Shaping a nanobody against a Paenibacillaceae post-transcriptional regulator

A protein surface that mixes charged and oily side chains poses an awkward problem. Covering the oily parts releases water and favors binding, but covering a charge is costly unless the binder supplies a partner for it. The target here, a post-transcriptional regulator from Paenibacillaceae (possibly one domain of it), offered such a surface: a mostly helical site where glutamates and a lysine lay among aromatic and aliphatic residues.

Target sequence: MDSTIEEMDGQELEEAIELLCCSKAEELRLVGYEHVTSKDVWNCISHKYEKHGVPQLHQLVNDILSLKATSFMNYMTLSAYRGSSF

Starting nanobody: QVQLVETGGGLVQPGGSLRLSCTASEFIFLLFAMNWVRQAPGKGLEWLSGIGGISSDIYYADSVKGRFTISRDNAKNTLYLQMNSLQPDDTAVYFCARGGGPGPIRDFLYWGQGTQVTVSS

Folding the sequences together gives this model.
């Protein structure tokens, strides 16, 4: 039962993720982080999963929706130290 | 930092086939769309094919449709390009490139050093 939700319609999942990341980026831009893109948001979210793997869909969606500006900015600061240019 | 390493290039005769591999590290491979791009001598970059991360939806440039096949093995963090019916005009350096999101967005922020493919008799 739960595997059906996780496996279903990868294209719909990708589209939903893109829309959520775009919406989150706009939210962050409105509170003053004027250059944030949906790609920045996605990089931030996906980075959380490097050690412990990708969670179930509902947790992934929740992580995007609940991403706070302070957590995002901590990621951007850490990313700058790692030399993520180009 | 993101790393992409292409292998499998070489010299092949017209009509021949090659399979390119691209091994990815330092990011969660399945969460990003992947692309193949080439650069022929003295020419600009040409996008060839892309594959979505989660969806695995596949897209081809008209110039290679029917001859090239993109695929990915997420368990091995590896992207593939099967190239058939190769012609001299396919001679180029071939790069794999990571997109900026899970869908097939042709955004080449990260790419490898490339592998040379030479089609010549």
């Amino acid at each position: 039962m739960d595997s059906t939700i996780e496996e279903m319609d990868g294209q719909e999942l990708e589209e939903a993720i893109e829309l959520l990341c775009c919406s989150k980026a706009e939210e962050l831009r409105l509170v003053g982080y004027e250059h944030v893109t949906s790609k920045d948001v996605w990089n931030c979210i996906s980075h959380k999963y490097e050690k412990h793997g990708v969670p179930q869909l509902h947790q992934l969606v929740n992580d995007i929706l609940s991403l706070k500006a302070t957590s995002f900015m901590n990621y951007m600061t850490l990313s700058a130290y790692r030399g993520s240019s180009f | 930092q993101v790393q992409l390493v292409e292998t499998g290039g070489g010299l092949v005769q017209p009509g021949g086939s090659l399979r390119l591999s691209c091994t990815a590290s330092e990011f969660i491979f399945l969460l990003f769309a992947m692309n193949w791009v080439r650069q022929a001598p003295g020419k600009g970059l040409e996008w060839l094919s892309g594959i979505g991360g989660i969806s695995s939806d596949i897209y081809y440039a008209d110039s290679v449709k029917g001859r090239f096949t993109i695929s990915r093995d997420n368990a091995k963090n590896t992207l593939y390009l099967q190239m058939n019916s190769l012609q001299p005009d396919d001679t180029a350096v071939y790069f794999c490139a990571r997109g900026g999101g899970p869908g097939p967005i042709r955004d080449f922020l990260y790419w490898g050093q490339g592998t040379q493919v030479t089609v010549s008799s």

Nothing was measured experimentally; all structures and binding effects were computational predictions. Residues are numbered sequentially along each chain, without an antibody numbering scheme. Each variant was made from the template, meaning the best design up to that point, and the changes fell in the nanobody's binding loops, CDR1, CDR2 and CDR3.

The first variant combined R98H and G101P in CDR3. The starting design had no reliable placement on the target, so none of its residues had contacts that could be assigned. Versus this template, the variant was predicted to be the weaker binder. Its placement was also uncertain, and the effect of losing arginine's charge could not be separated from that of stiffening the loop with proline.

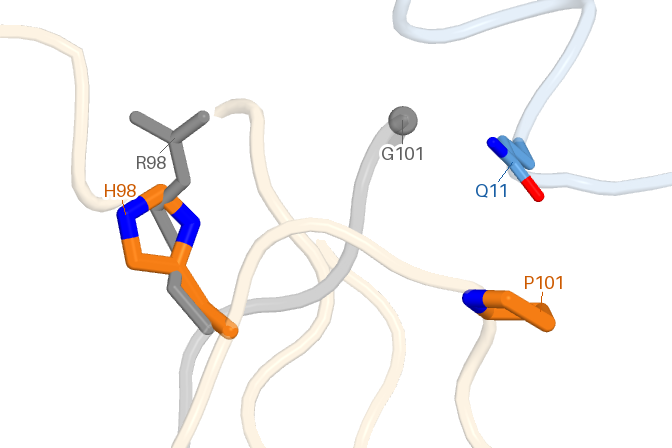
R98H and G101P near target Q11, with the old binder laid onto the new pose, old side chains in gray, new ones in orange and target residues in blue. The close-ups each come from a single predicted structure, whose polar contacts are dashed; the text follows the consensus of the predictions, so the two can differ.

L31W exchanged a CDR1 leucine for the much larger tryptophan. The change compromised predicted affinity for the target. No dependable binding mode emerged, so contacts could not explain the loss.

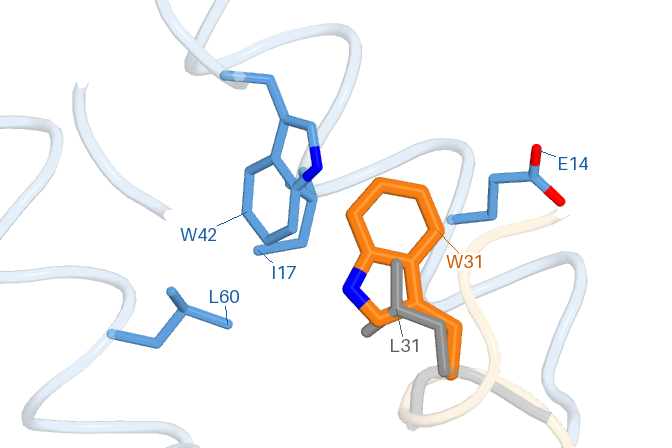
L31W with target E14, I17, W42 and L60, the old binder overlaid on the new pose.

G53S gave a CDR2 glycine a small polar side chain, while D107Y replaced a CDR3 acid with an aromatic ring. Adding the pair was expected to make binding weaker. The complex remained poorly defined, and neither change could be blamed individually.

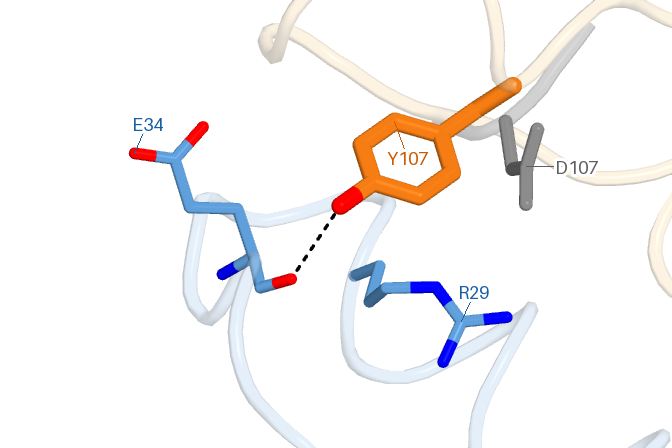
D107Y with target R29 and E34, the old binder overlaid on the new pose.

S55V replaced a CDR2 serine with a branched, nonpolar valine. Where this change was made, modelled affinity slipped. The lost hydroxyl may have mattered, but there was no trustworthy pose to confirm it.

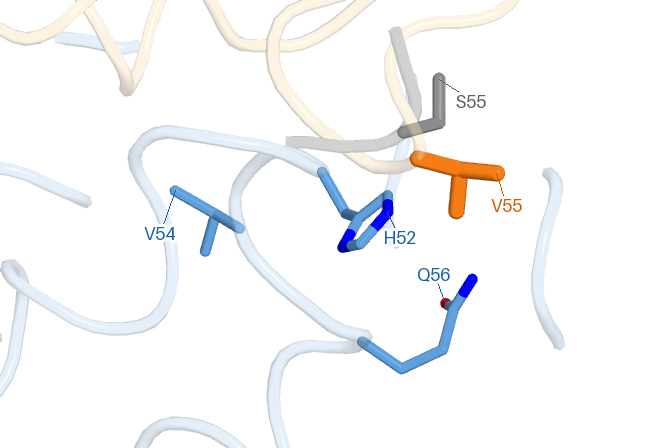
S55V with target H52, V54 and Q56, the old binder overlaid on the new pose.

G100S added a side chain within a run of glycines in CDR3. The predicted interaction was undermined as a result. Glycine permits backbone shapes that other residues resist, which offered a possible reason, though the placement stayed unresolved.

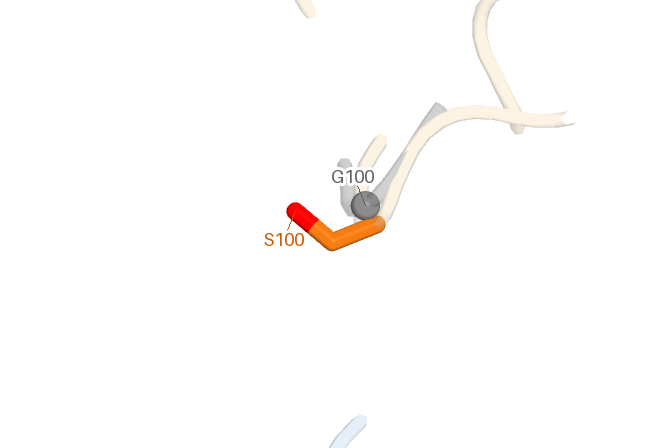
G100S, the old binder overlaid on the new pose, with no target residue close enough to draw.

R98T shortened the CDR3 arginine to a neutral threonine, with no accompanying change. Its computed effect on binding was unfavorable. The pose was again uncertain, but the result suggested that arginine's reach or charge was useful.

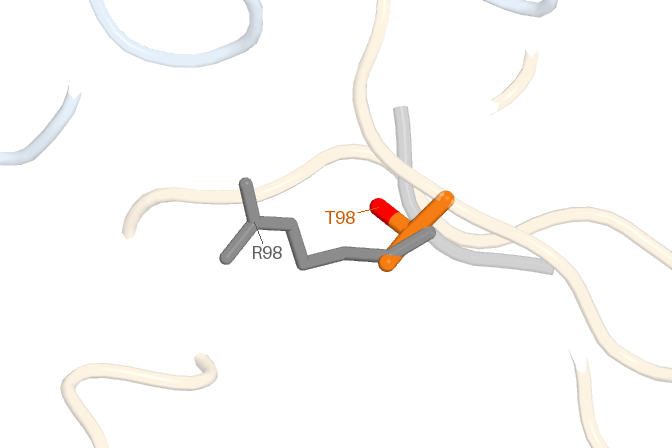
R98T, the old binder overlaid on the new pose, with no target residue within drawing range.

R98S and G103K together removed one positive charge from CDR3 and introduced another farther along the loop. Compared with the template, this variant was modelled as the weaker binder. It had no reliable contacts to interpret, although it matched the other losses seen on replacing R98. The starting design remained the template.

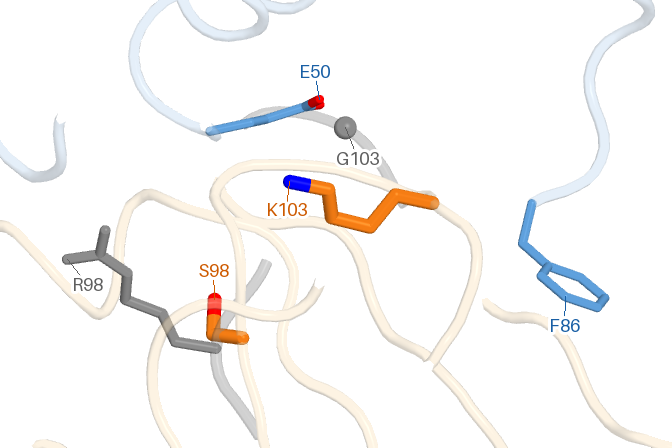
R98S and G103K with target E50 and F86, the old binder overlaid on the new pose.

D57T turned a CDR2 aspartate, also without assignable contacts, into threonine. The change boosted predicted affinity and was carried forward. The nanobody now took up a defined position, with T57 just grazing target Q11. So light a contact hardly explained the gain. More plausibly, removing a negative charge helped CDR2 approach the acidic helix bearing target E14.

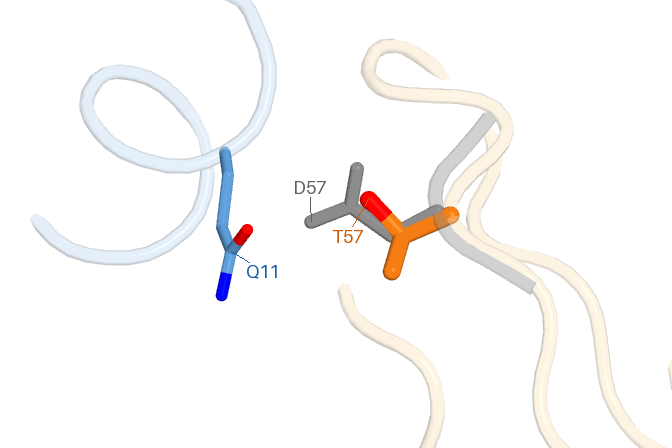
D57T beside target Q11.

L109D put an acid in place of a CDR3 leucine that lightly brushed target K39 and N43. Adding it was predicted to make binding tighter, and it joined the template. D109 brushed the same residues, while the backbone of binder G53 lost a hydrogen bond to target E14. An aspartate may have suited this polar edge better than leucine, especially near a lysine, though no salt bridge appeared.

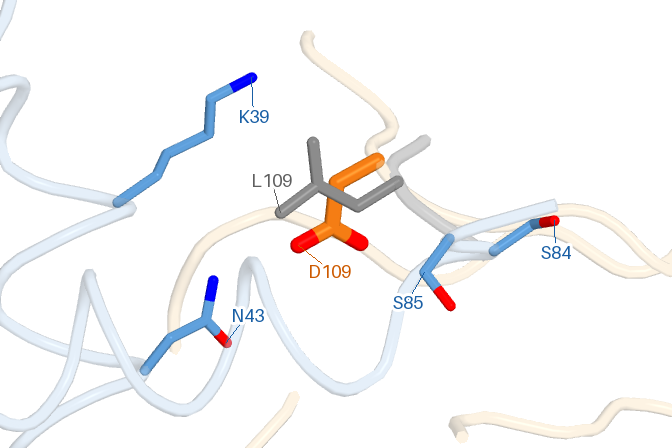
L109D with target K39, N43, S84 and S85.

S56G and Y59E came together in CDR2, where S56 had no consistent target contact and Y59 only skimmed target Q11. With both changes made, computed affinity climbed, and both were kept. G56 now lightly touched target E14, and E59 had no steady partner. Glycine might have let the loop settle more comfortably, but these sparse contacts did not explain the gain or show which change produced it.

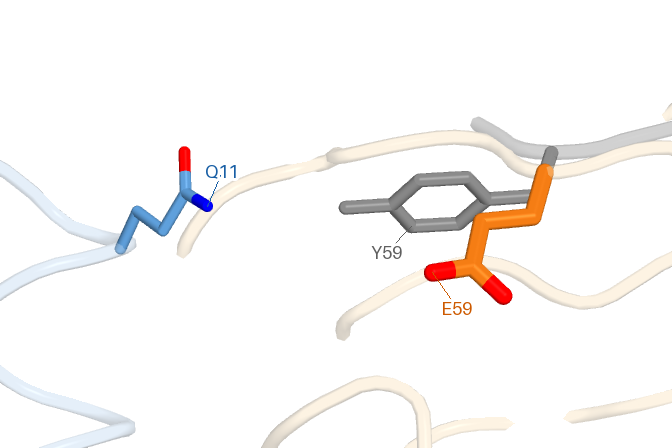
Y59E with target Q11.

F32E in CDR1 was paired with G53A in CDR2. F32 had rested against target W42 and S46, while binder G53 had grazed target E14. Due to these changes, the modelled interaction was severely undermined.

E32 formed a hydrogen bond to target W42 and A53 brushed target G10, but the nanobody shifted. Binder L31 lost its backbone hydrogen bond to W42 and its packing against S46. Binder I28 traded target E50 for target G53, and binder I54 picked up target M8 and G10. Replacing a packed aromatic ring with a charge was a plausible cause, although the alanine could also have contributed.

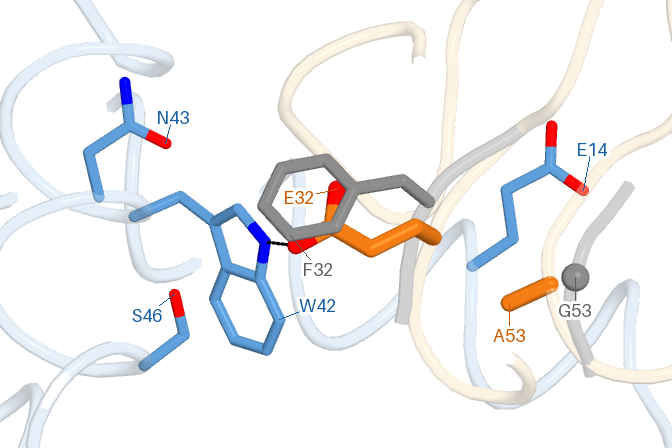
F32E and G53A with target E14, W42, N43 and S46.

P104L replaced a CDR3 proline that made only glancing contact with target E14. Its predicted effect on binding was favorable, and the variant became the template. L104 lay against target K39. Lysine carries its charge at the end of a hydrocarbon stalk, and leucine probably made use of that nonpolar surface. Releasing proline's backbone constraint may also have helped.

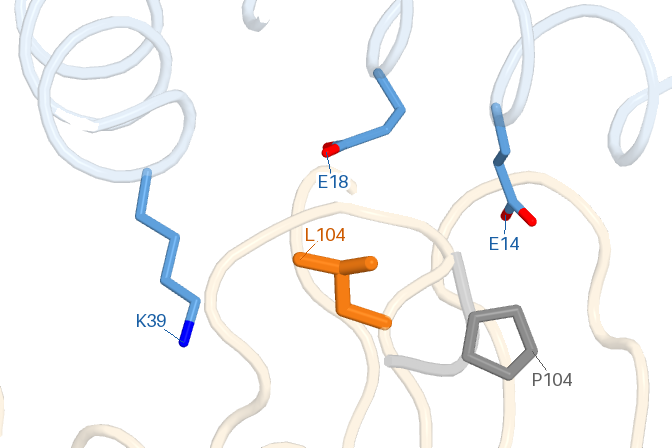
P104L with target E14, E18 and K39.

I28W enlarged a CDR1 isoleucine that nestled against target Y49, E50 and V54. Versus the template, this variant was predicted to be a far weaker binder. W28 still met Y49 and E50, but contacted target G53 in place of V54. The broad, flat ring probably fitted this spot less well than a compact, branched side chain.

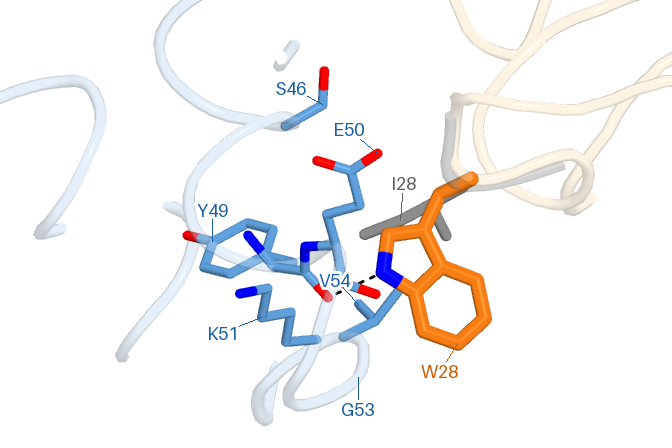
I28W with target Y49, E50, G53, V54 and their neighbors.

P102W altered a CDR3 proline that sat against target E14, I17 and W42. The change badly compromised computed affinity. The nanobody no longer had a dependable placement at all. Proline likely both fitted the space among those residues and held the loop in shape, jobs for which a bulky tryptophan was poorly suited.

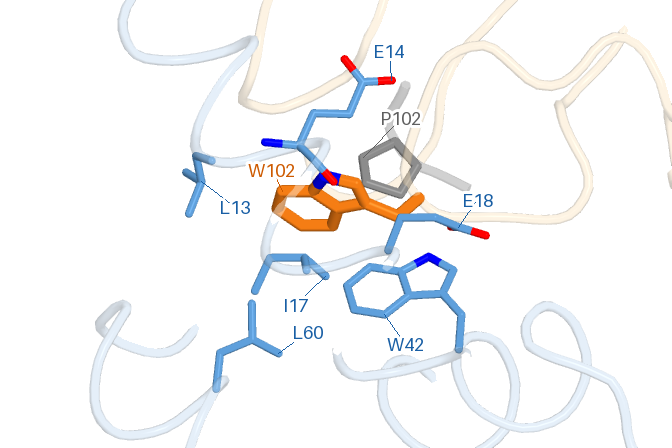
P102W with target L13, E14, I17, E18, W42 and L60.

I54N introduced a polar amide in CDR2, where I54 packed against target L13 and E14 and hydrogen-bonded to E14 through its backbone. Adding it was expected to make binding weaker. N54 kept the backbone bond but lost the packing. Binder S55 also lost its packing on target G10 and Q11 and its backbone bond to E14, while binder G56 and T57 gained hydrogen bonds to that glutamate. The new bonds apparently did not repay the lost close fit, perhaps because polar groups must give up water to form them.

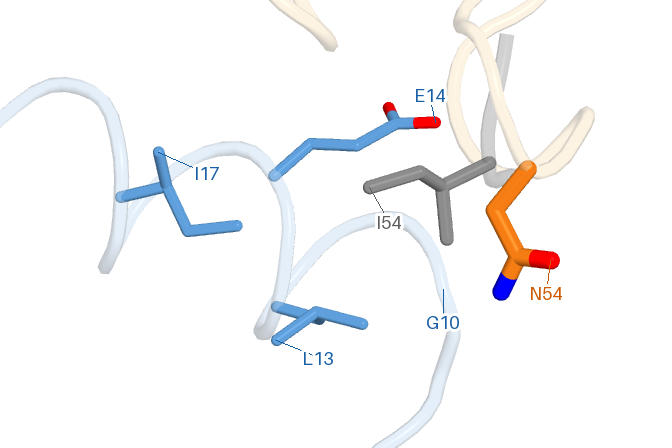
I54N with target G10, L13, E14 and I17.

I28Y placed tyrosine at the CDR1 position where isoleucine contacted target Y49, E50 and V54. With this change, predicted affinity fell steeply. Y28 retained those partners, added target G53 and formed a hydrogen bond to the backbone of target V54, so the contacts alone did not explain the loss. Taken with I28W, the result suggested that a large aromatic ring was hard to accommodate here.

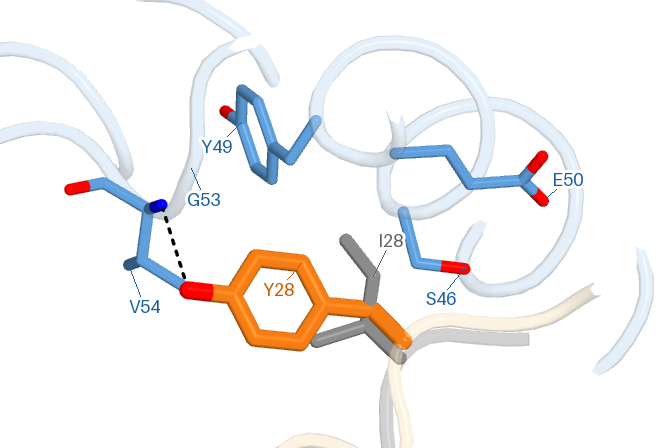
I28Y with target S46, Y49, E50, G53 and V54.

L104E substituted glutamate for the CDR3 leucine lying against target K39. The computed interaction was undermined by the change. The packing on K39 disappeared, and E104 sat close to the negatively charged target E18. Repulsion between the acids, along with the lost nonpolar contact, probably outweighed any attraction to the lysine.

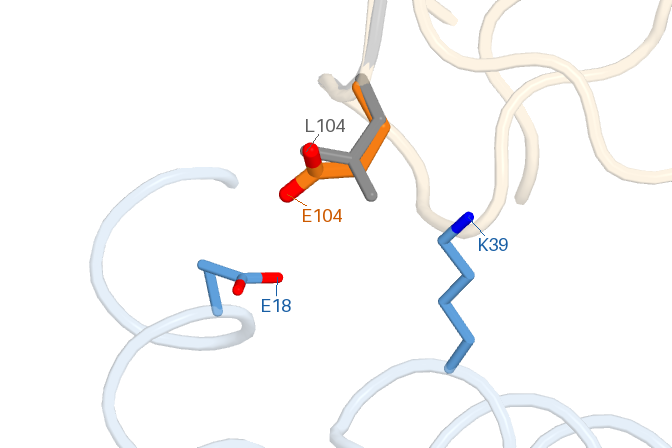
L104E with target E18 and K39.

The best design in the series carried S56G, D57T, Y59E, P104L and L109D. It was predicted to bind far better than the starting nanobody, with a confidently modelled interface.

Final nanobody: QVQLVETGGGLVQPGGSLRLSCTASEFIFLLFAMNWVRQAPGKGLEWLSGIGGISGTIEYADSVKGRFTISRDNAKNTLYLQMNSLQPDDTAVYFCARGGGPGLIRDFDYWGQGTQVTVSS

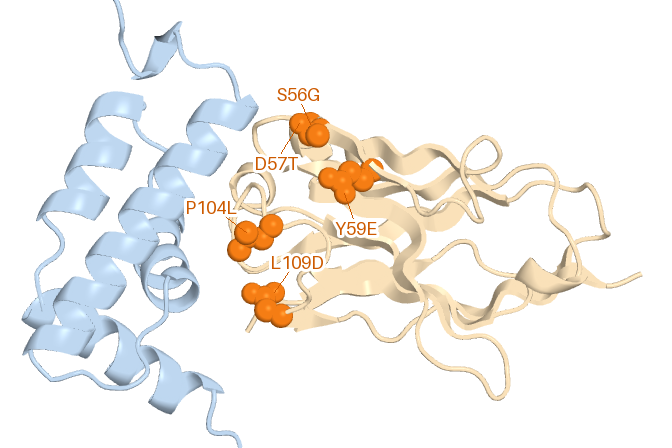
The whole final complex, with the target in pale blue, the binder in pale orange and side chains that differ from the start as orange spheres.

Against this target, the predictions favored closely fitted nonpolar side chains on all three loops. In CDR1, that meant a compact, branched I28 against target Y49, E50 and V54, with aliphatic L31 and aromatic F32 against target W42 and S46, and the L31 backbone hydrogen-bonded to W42. In CDR2, it meant a hydrophobic I54 on target L13 and E14. In CDR3, it meant a small, rigid P102 against target E14, I17 and W42, and a leucine at position 104 against target K39.

The favored design also supplied partners for the site's polar groups. Target E14 accepted hydrogen bonds from the backbones of binder I54 and S55 and from the S55 hydroxyl. Binder R98 hydrogen-bonded to target N43, and binder D107 formed a salt bridge with target K39, although D107 was never changed alone. At the binder's edges, the predictions preferred threonine to aspartate at position 57 and aspartate to leucine at 109, while G56 and E59 were supported only as a pair.

The predictions argued most strongly against large aromatics at binder position 28, tryptophan at 102 and the combination of F32E with G53A. They also disfavored asparagine at 54 and glutamate at 104, near target E18. Throughout, they favored preserving snug nonpolar packing over trading it for extra hydrogen bonds.